Nanobody recognition of a mixed helix and loop surface on a bacterial HTH protein

A site that mixes hydrophobic side chains with charged residues and loop backbone poses a double chemical problem: a binder must cover the nonpolar groups while leaving the polar ones either paired or open to water. The target here, a DNA binding HTH domain-containing protein from a Gammaproteobacteria bacterium, presented such a site. All structures and outcomes below were computed predictions, and real binding may differ.

The target sequence was: MSKVVPPVPTVAEFPINFKQSVQDYEVGLIKNALAASQFNQKKTAEALGVTYHQLRGLLKKYDLLDND

The starting nanobody sequence was: QVQLQESGGGLVQAGGSLRLSCAASGSSIANAIAGWYRQAPGKQRELVAAIFGRDSTLYANSVKGRFTISRDNAANTVYLQMNSLKPEDTAVYYCNVSPNYDEYDNKTYWGQGTQVTVSS

Numbering ran sequentially along each chain, without an antibody scheme. Initially, the binder's Ile33, Tyr37, Ala50, Asn96, Ser98 and Thr108 surrounded target Phe39. Its CDR2 loop met target Lys31, Leu34 and Leu64, while CDR3 reached Gln41 and Tyr52.

The mutation E103F, in CDR3, left the predicted likelihood of binding about the same. The glutamate had only grazed target Tyr52, whereas phenylalanine packed against it. Binder Asn106 lost its packing with target Gln41, perhaps offsetting the gain, and the starting design remained the running best.

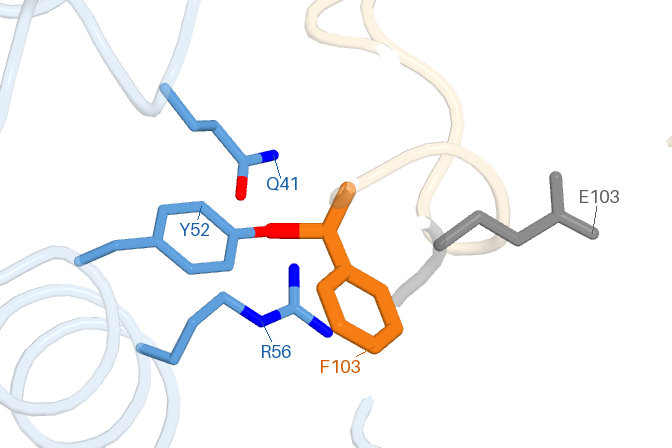
E103F near target Gln41, Tyr52 and Arg56, with the old binder laid onto the new pose, the old side chain gray, the new one orange and target residues blue. Dashes in these pictures mark polar contacts in a single prediction; the text goes by what most predictions agree on, which may be fewer bonds.

A34D+G35P+L58F+P99S made binding far less likely, by the model. Originally, binder Ala34 and Gly35 had lain at the edge of target Phe39, Leu58 against Lys31, and Pro99 near Gln41. The variant could not be placed reliably. Proline at position 35 may have disturbed the nanobody's strand, but no single mutation could be blamed.

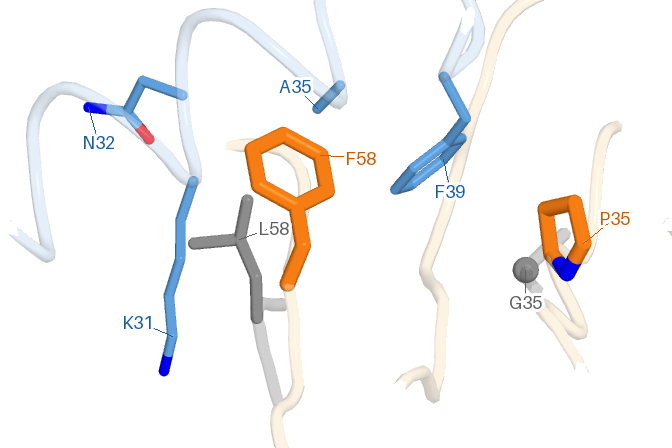
L58F and G35P with target Lys31, Asn32, Ala35 and Phe39.

F52M, in CDR2, was expected to hurt. The phenylalanine had spanned target Lys31, Leu34 and Leu64, and methionine lost Leu34. Although binder Leu47 gained contact with target Phe39, a broad ring seemed to cover this patch better than a narrow, flexible chain.

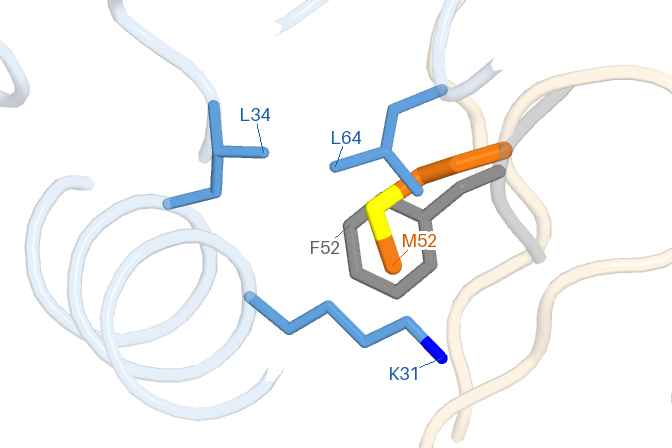
F52M beside target Lys31, Leu34 and Leu64.

With T108V, in CDR3, the prediction was essentially unchanged. Threonine had rested against target Phe39 and Asn40, while the similarly shaped valine kept only Asn40. The hydroxyl appeared dispensable, but the design was not adopted.

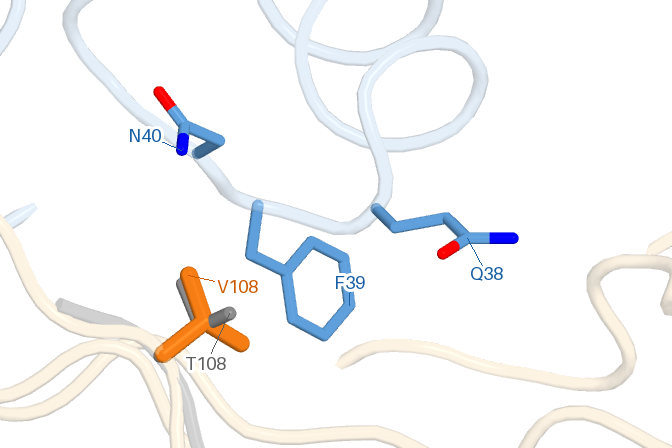
T108V with target Gln38, Phe39 and Asn40.

The model judged G53I less likely to bind. This CDR2 glycine had formed a backbone-to-backbone hydrogen bond with target Leu64, which isoleucine replaced with packing against Leu64 and Leu65. The binder shifted, and despite new contacts elsewhere its Ile33 lost target Leu34 and Leu65. The side chain probably obstructed the close approach that backbone pairing requires.

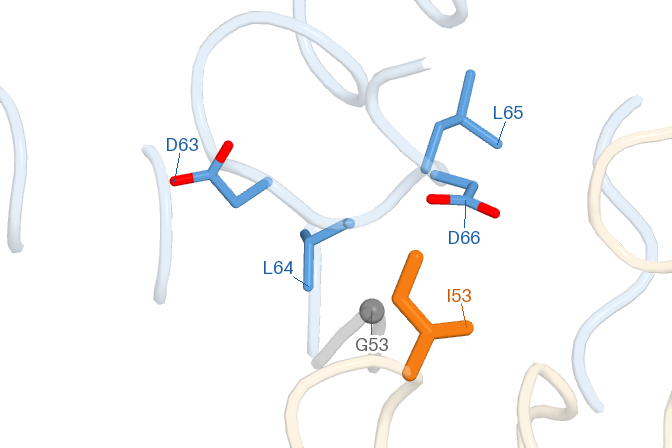
G53I beside target Asp63, Leu64, Leu65 and Asp66.

G35Y, at the end of CDR1, was expected to hurt greatly. Glycine had made only glancing contact with target Phe39, and the variant had no dependable placement. A lightly contacting position may still lack room for an aromatic ring.

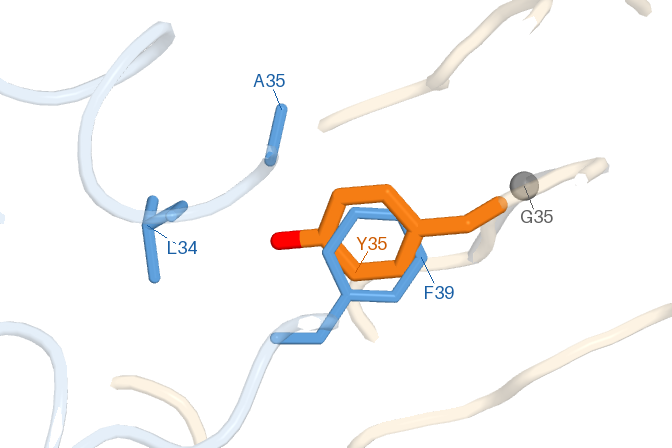
G35Y laid onto the earlier design's pose, with target Leu34, Ala35 and Phe39.

S98L, in CDR3, was expected to help and became the running best. Serine had touched target Phe39 and hydrogen-bonded to its backbone and to Gln41. Leucine instead packed against Gln41 and Leu65, suggesting that nonpolar coverage outweighed those bonds. Binder Ile33 exchanged target Leu34 for Leu64, Arg54 and Leu58 gained target Asp63 and Asn32 respectively, and Thr108 lost target Asn40.

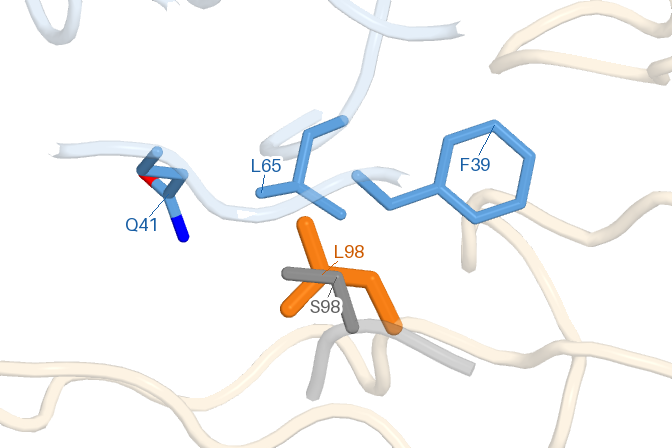
S98L among target Phe39, Gln41 and Leu65.

D105L made no appreciable difference to predicted binding and was not kept. Neither residue at this CDR3 position held a lasting contact with the target, so the added hydrophobic surface apparently had nothing to cover.

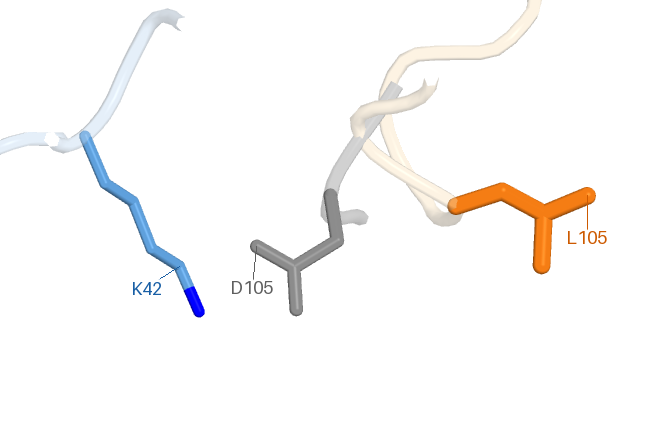
D105L with target Lys42.

I33M, in CDR1, lowered the modelled likelihood of binding. Isoleucine had touched target Phe39, Leu64 and Leu65; methionine kept Phe39 but turned to Leu34 and Leu59. Binder Tyr37 also lost target Phe39, and Arg54 lost Asp63. The shorter, branched residue seemed better suited to holding the target's leucine-bearing loop.

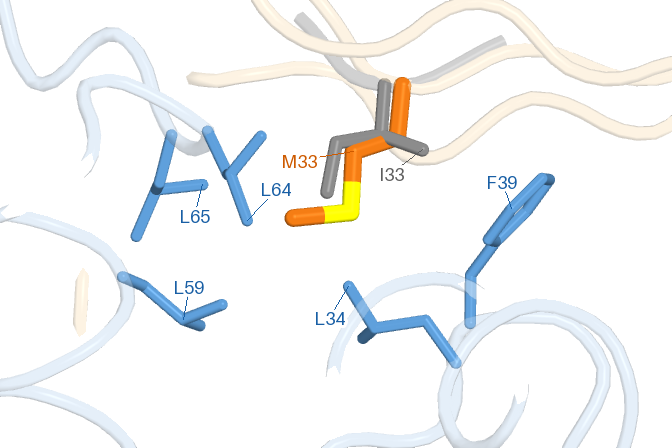
I33M among target Leu34, Phe39, Leu59, Leu64 and Leu65.

The design N31G+N106S+T108V was more likely to bind, by the model, and was carried forward with S98L. In CDR1, Asn31 had by then only skimmed target Leu65 and Asn67, whereas glycine paired its backbone with that of Asp66. In CDR3, position 106 stayed peripheral and position 108 kept target Phe39. Glycine's conformational freedom offered a plausible explanation, although its contribution was not isolated.

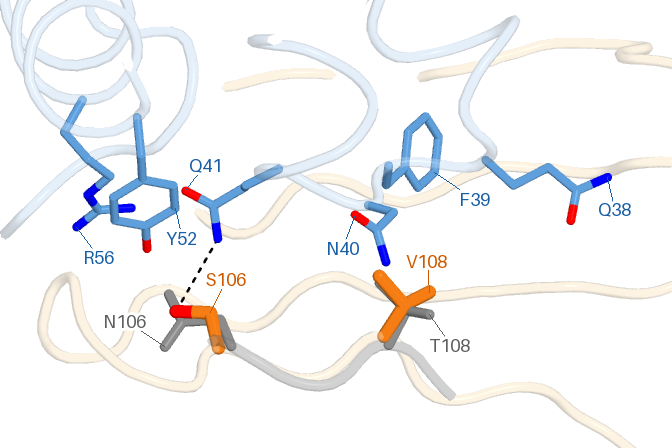
T108V and N106S with target Phe39, Asn40, Gln41 and Arg56.

I33W was expected to hurt severely. Like methionine, tryptophan contacted target Leu34, Phe39 and Leu59 while giving up Leu64 and Leu65. The binder moved, losing the bond from its Gly31 to target Asp66 and the contact from its Phe52 to Leu64. The large ring probably crowded the interface.

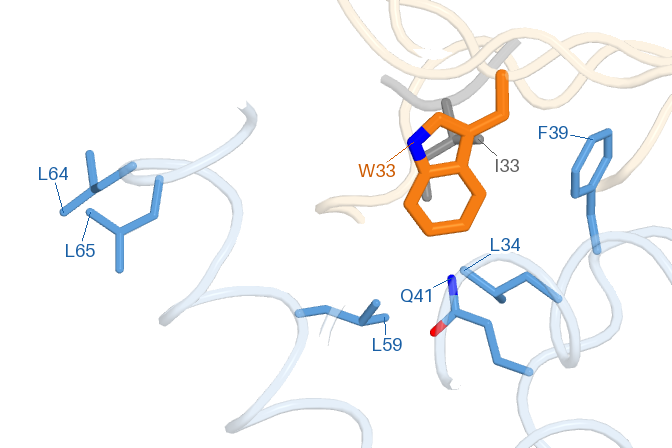
I33W among target Leu34, Phe39, Leu59, Leu64 and Leu65.

Binding became far less likely in the model with G35L+G53A+N100D+E103H. Binder Gly35 had bordered target Phe39, Gly53 had bonded to Leu64, Asn100 had lain against Leu65 and Asp66, and Glu103 had engaged Tyr52 and Arg56. No trustworthy complex emerged. Enlarging the glycines was a plausible cause, given the earlier single mutations, but the other changes could also have contributed.

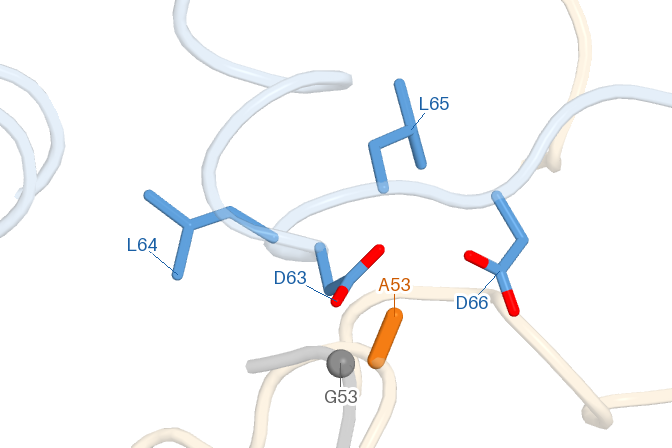
G53A beside target Asp63, Leu64, Leu65 and Asp66.

G53R+S56G+V108Y was also expected to do great harm. It enlarged the glycine paired with target Leu64, removed the hydroxyl bonded to target Lys31, and put a ring where valine had met target Phe39. The binder's placement was too uncertain to show which change mattered.

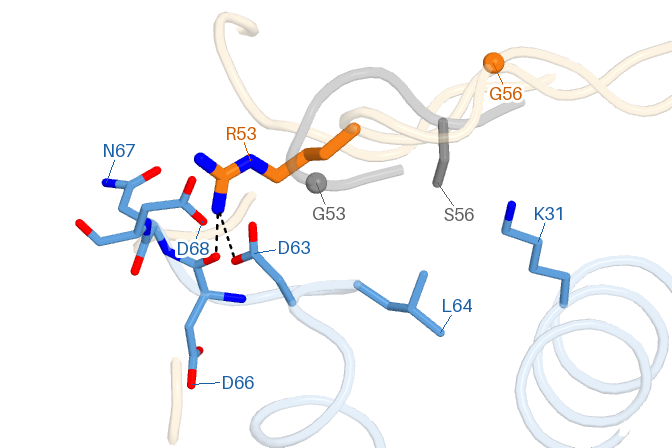
G53R and S56G with target Lys31, Asp63, Leu64 and Asp68.

A32K+E103F+Y104V+K107E raised the predicted likelihood of binding and became the running best. In CDR1, Ala32 had scarcely reached target Leu65, while lysine hydrogen-bonded to the Asp66 backbone. In CDR3, position 103 traded target Tyr52 and Arg56 for a bond from its own backbone to Gln41. Val104 packed against target Lys42 and Tyr52, where tyrosine had made little contact, and position 107 remained unengaged. The unmutated binder Tyr101 gained target Tyr52, Arg56 and Leu59, suggesting that CDR3 had resettled. Credit belonged to the set, particularly as E103F alone had been neutral in the starting design.

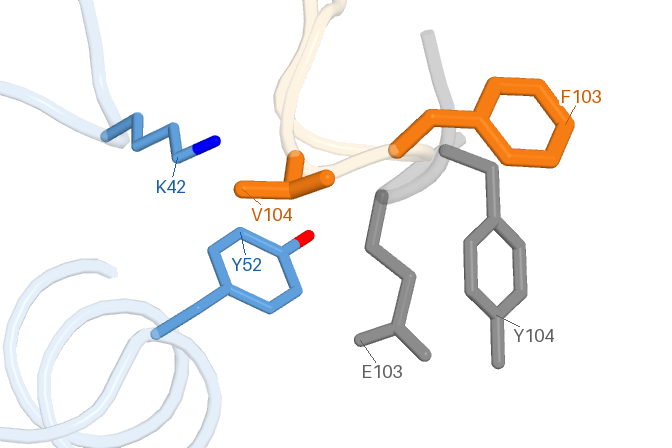
Y104V and E103F with target Lys42 and Tyr52, the old binder laid onto the new pose.

N100P, in CDR3, left the design far less likely to bind, by the model. Asparagine had only brushed target Gln41, Leu65 and Asn67, and proline brushed Leu65. The losses lay elsewhere: binder Lys32 released target Asp66, and Tyr101 released Tyr52 and Leu59. Asparagine may have supported a loop shape that proline could not.

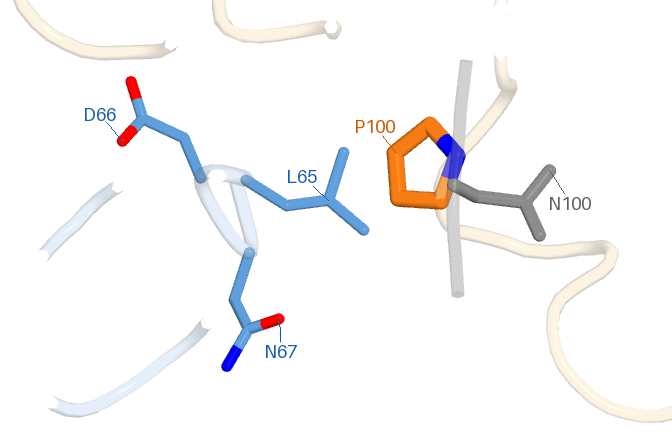
N100P near target Leu65, Asp66 and Asn67.

K32H+F52P+L58I+V104P was expected to hurt substantially. Binder positions 32 and 104 disengaged, Pro52 made only faint contacts where phenylalanine had packed, and position 58 exchanged target Asn32 for Phe39. In the shifted complex, binder Arg54 formed a salt bridge with target Asp66, but Gly31 and Tyr37 lost their hydrogen bonds to the target backbone. The damage could not be assigned to one mutation.

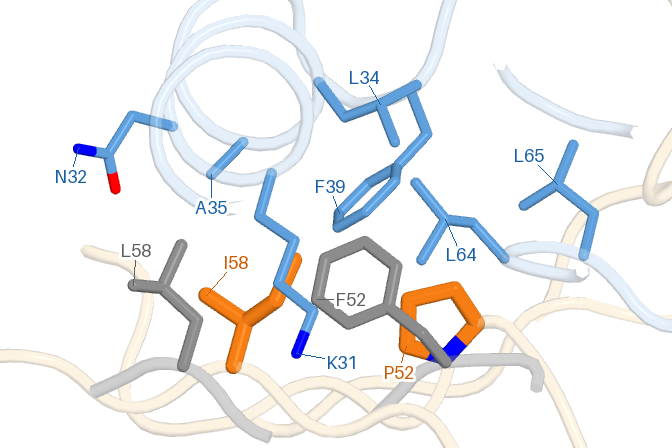
F52P and L58I with target Lys31, Asn32, Leu34, Phe39 and Leu64.

N100D sharply reduced the modelled likelihood of binding. Aspartate kept the same light contacts as asparagine. Binder Tyr101 lost its backbone hydrogen bond to target Asn67, while Asp102 gained a salt bridge with target Arg56. These changes hardly explained so large an effect, though a negative charge may have been unwelcome near the target's acidic tail.

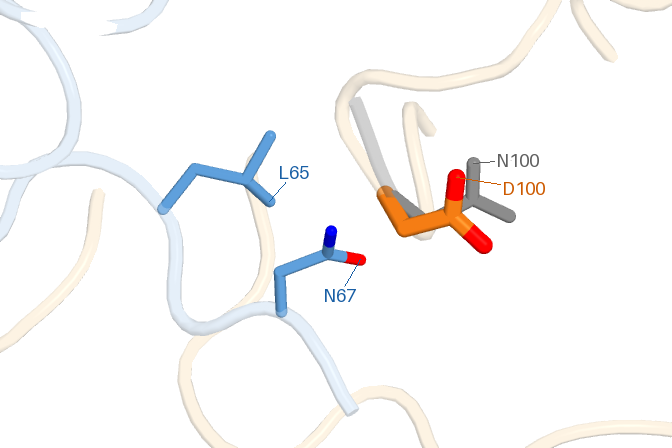
N100D beside target Leu65 and Asn67.

For A34S+Y101E+D102G, the model found binding much less likely. Position 34 stayed marginal to target Phe39. Binder Tyr101 had packed against target Arg56, Leu59, Leu65 and Asn67; glutamate retained only the Leu65 packing and made different backbone bonds. Gly102 lacked aspartate's bond to target Asn67, and binder Leu98 lost Phe39 and Leu65. Removing the aromatic ring was a likely contributor, but was not tested alone.

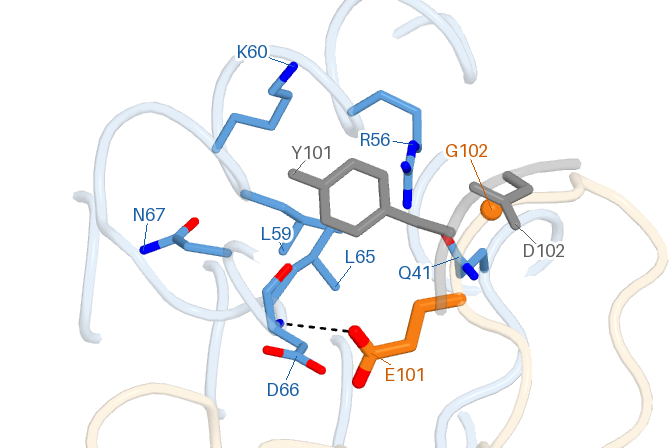
Y101E and D102G with target Gln41, Arg56, Leu59, Leu65 and Asn67.

The best design overall carried N31G+A32K+S98L+E103F+Y104V+N106S+K107E+T108V. It had a confidently predicted interface and was far more likely to bind than the start, by the model.

Its sequence was: QVQLQESGGGLVQAGGSLRLSCAASGSSIAGKIAGWYRQAPGKQRELVAAIFGRDSTLYANSVKGRFTISRDNAANTVYLQMNSLKPEDTAVYYCNVLPNYDFVDSEVYWGQGTQVTVSS

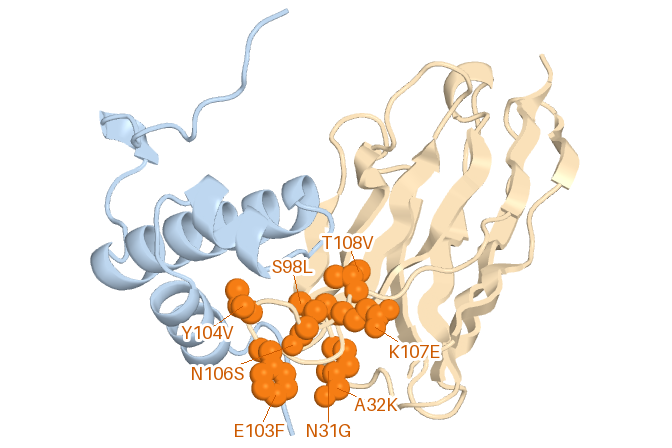
The whole final complex, with the target pale blue, the binder pale orange and side chains that differ from the start as orange spheres.

The predictions favored closely fitted nonpolar coverage of target Phe39, Leu64 and Leu65. In the binder, this meant a branched isoleucine at 33, an aromatic ring at 52 and leucine at 98, supported by framework Tyr37. Binder Tyr101 extended the covered surface to target Arg56 and Leu59, and Val104 to Lys42 and Tyr52. Around this core, the favored design bonded to the target's loop backbone through Gly53, Gly31 and Lys32, although the latter two were introduced only in combinations. Binder Arg54 and Ser56 supplied polar partners for target Asp63 and Lys31.

The predictions disfavored bulk at binder Gly35 or Gly53, longer side chains at 33, loss of the ring at 52, and proline or aspartate in place of Asn100. Added hydrophobicity was expected to help where it fitted the existing interface, as at 98, and offered nothing where it met no target surface, as at 105.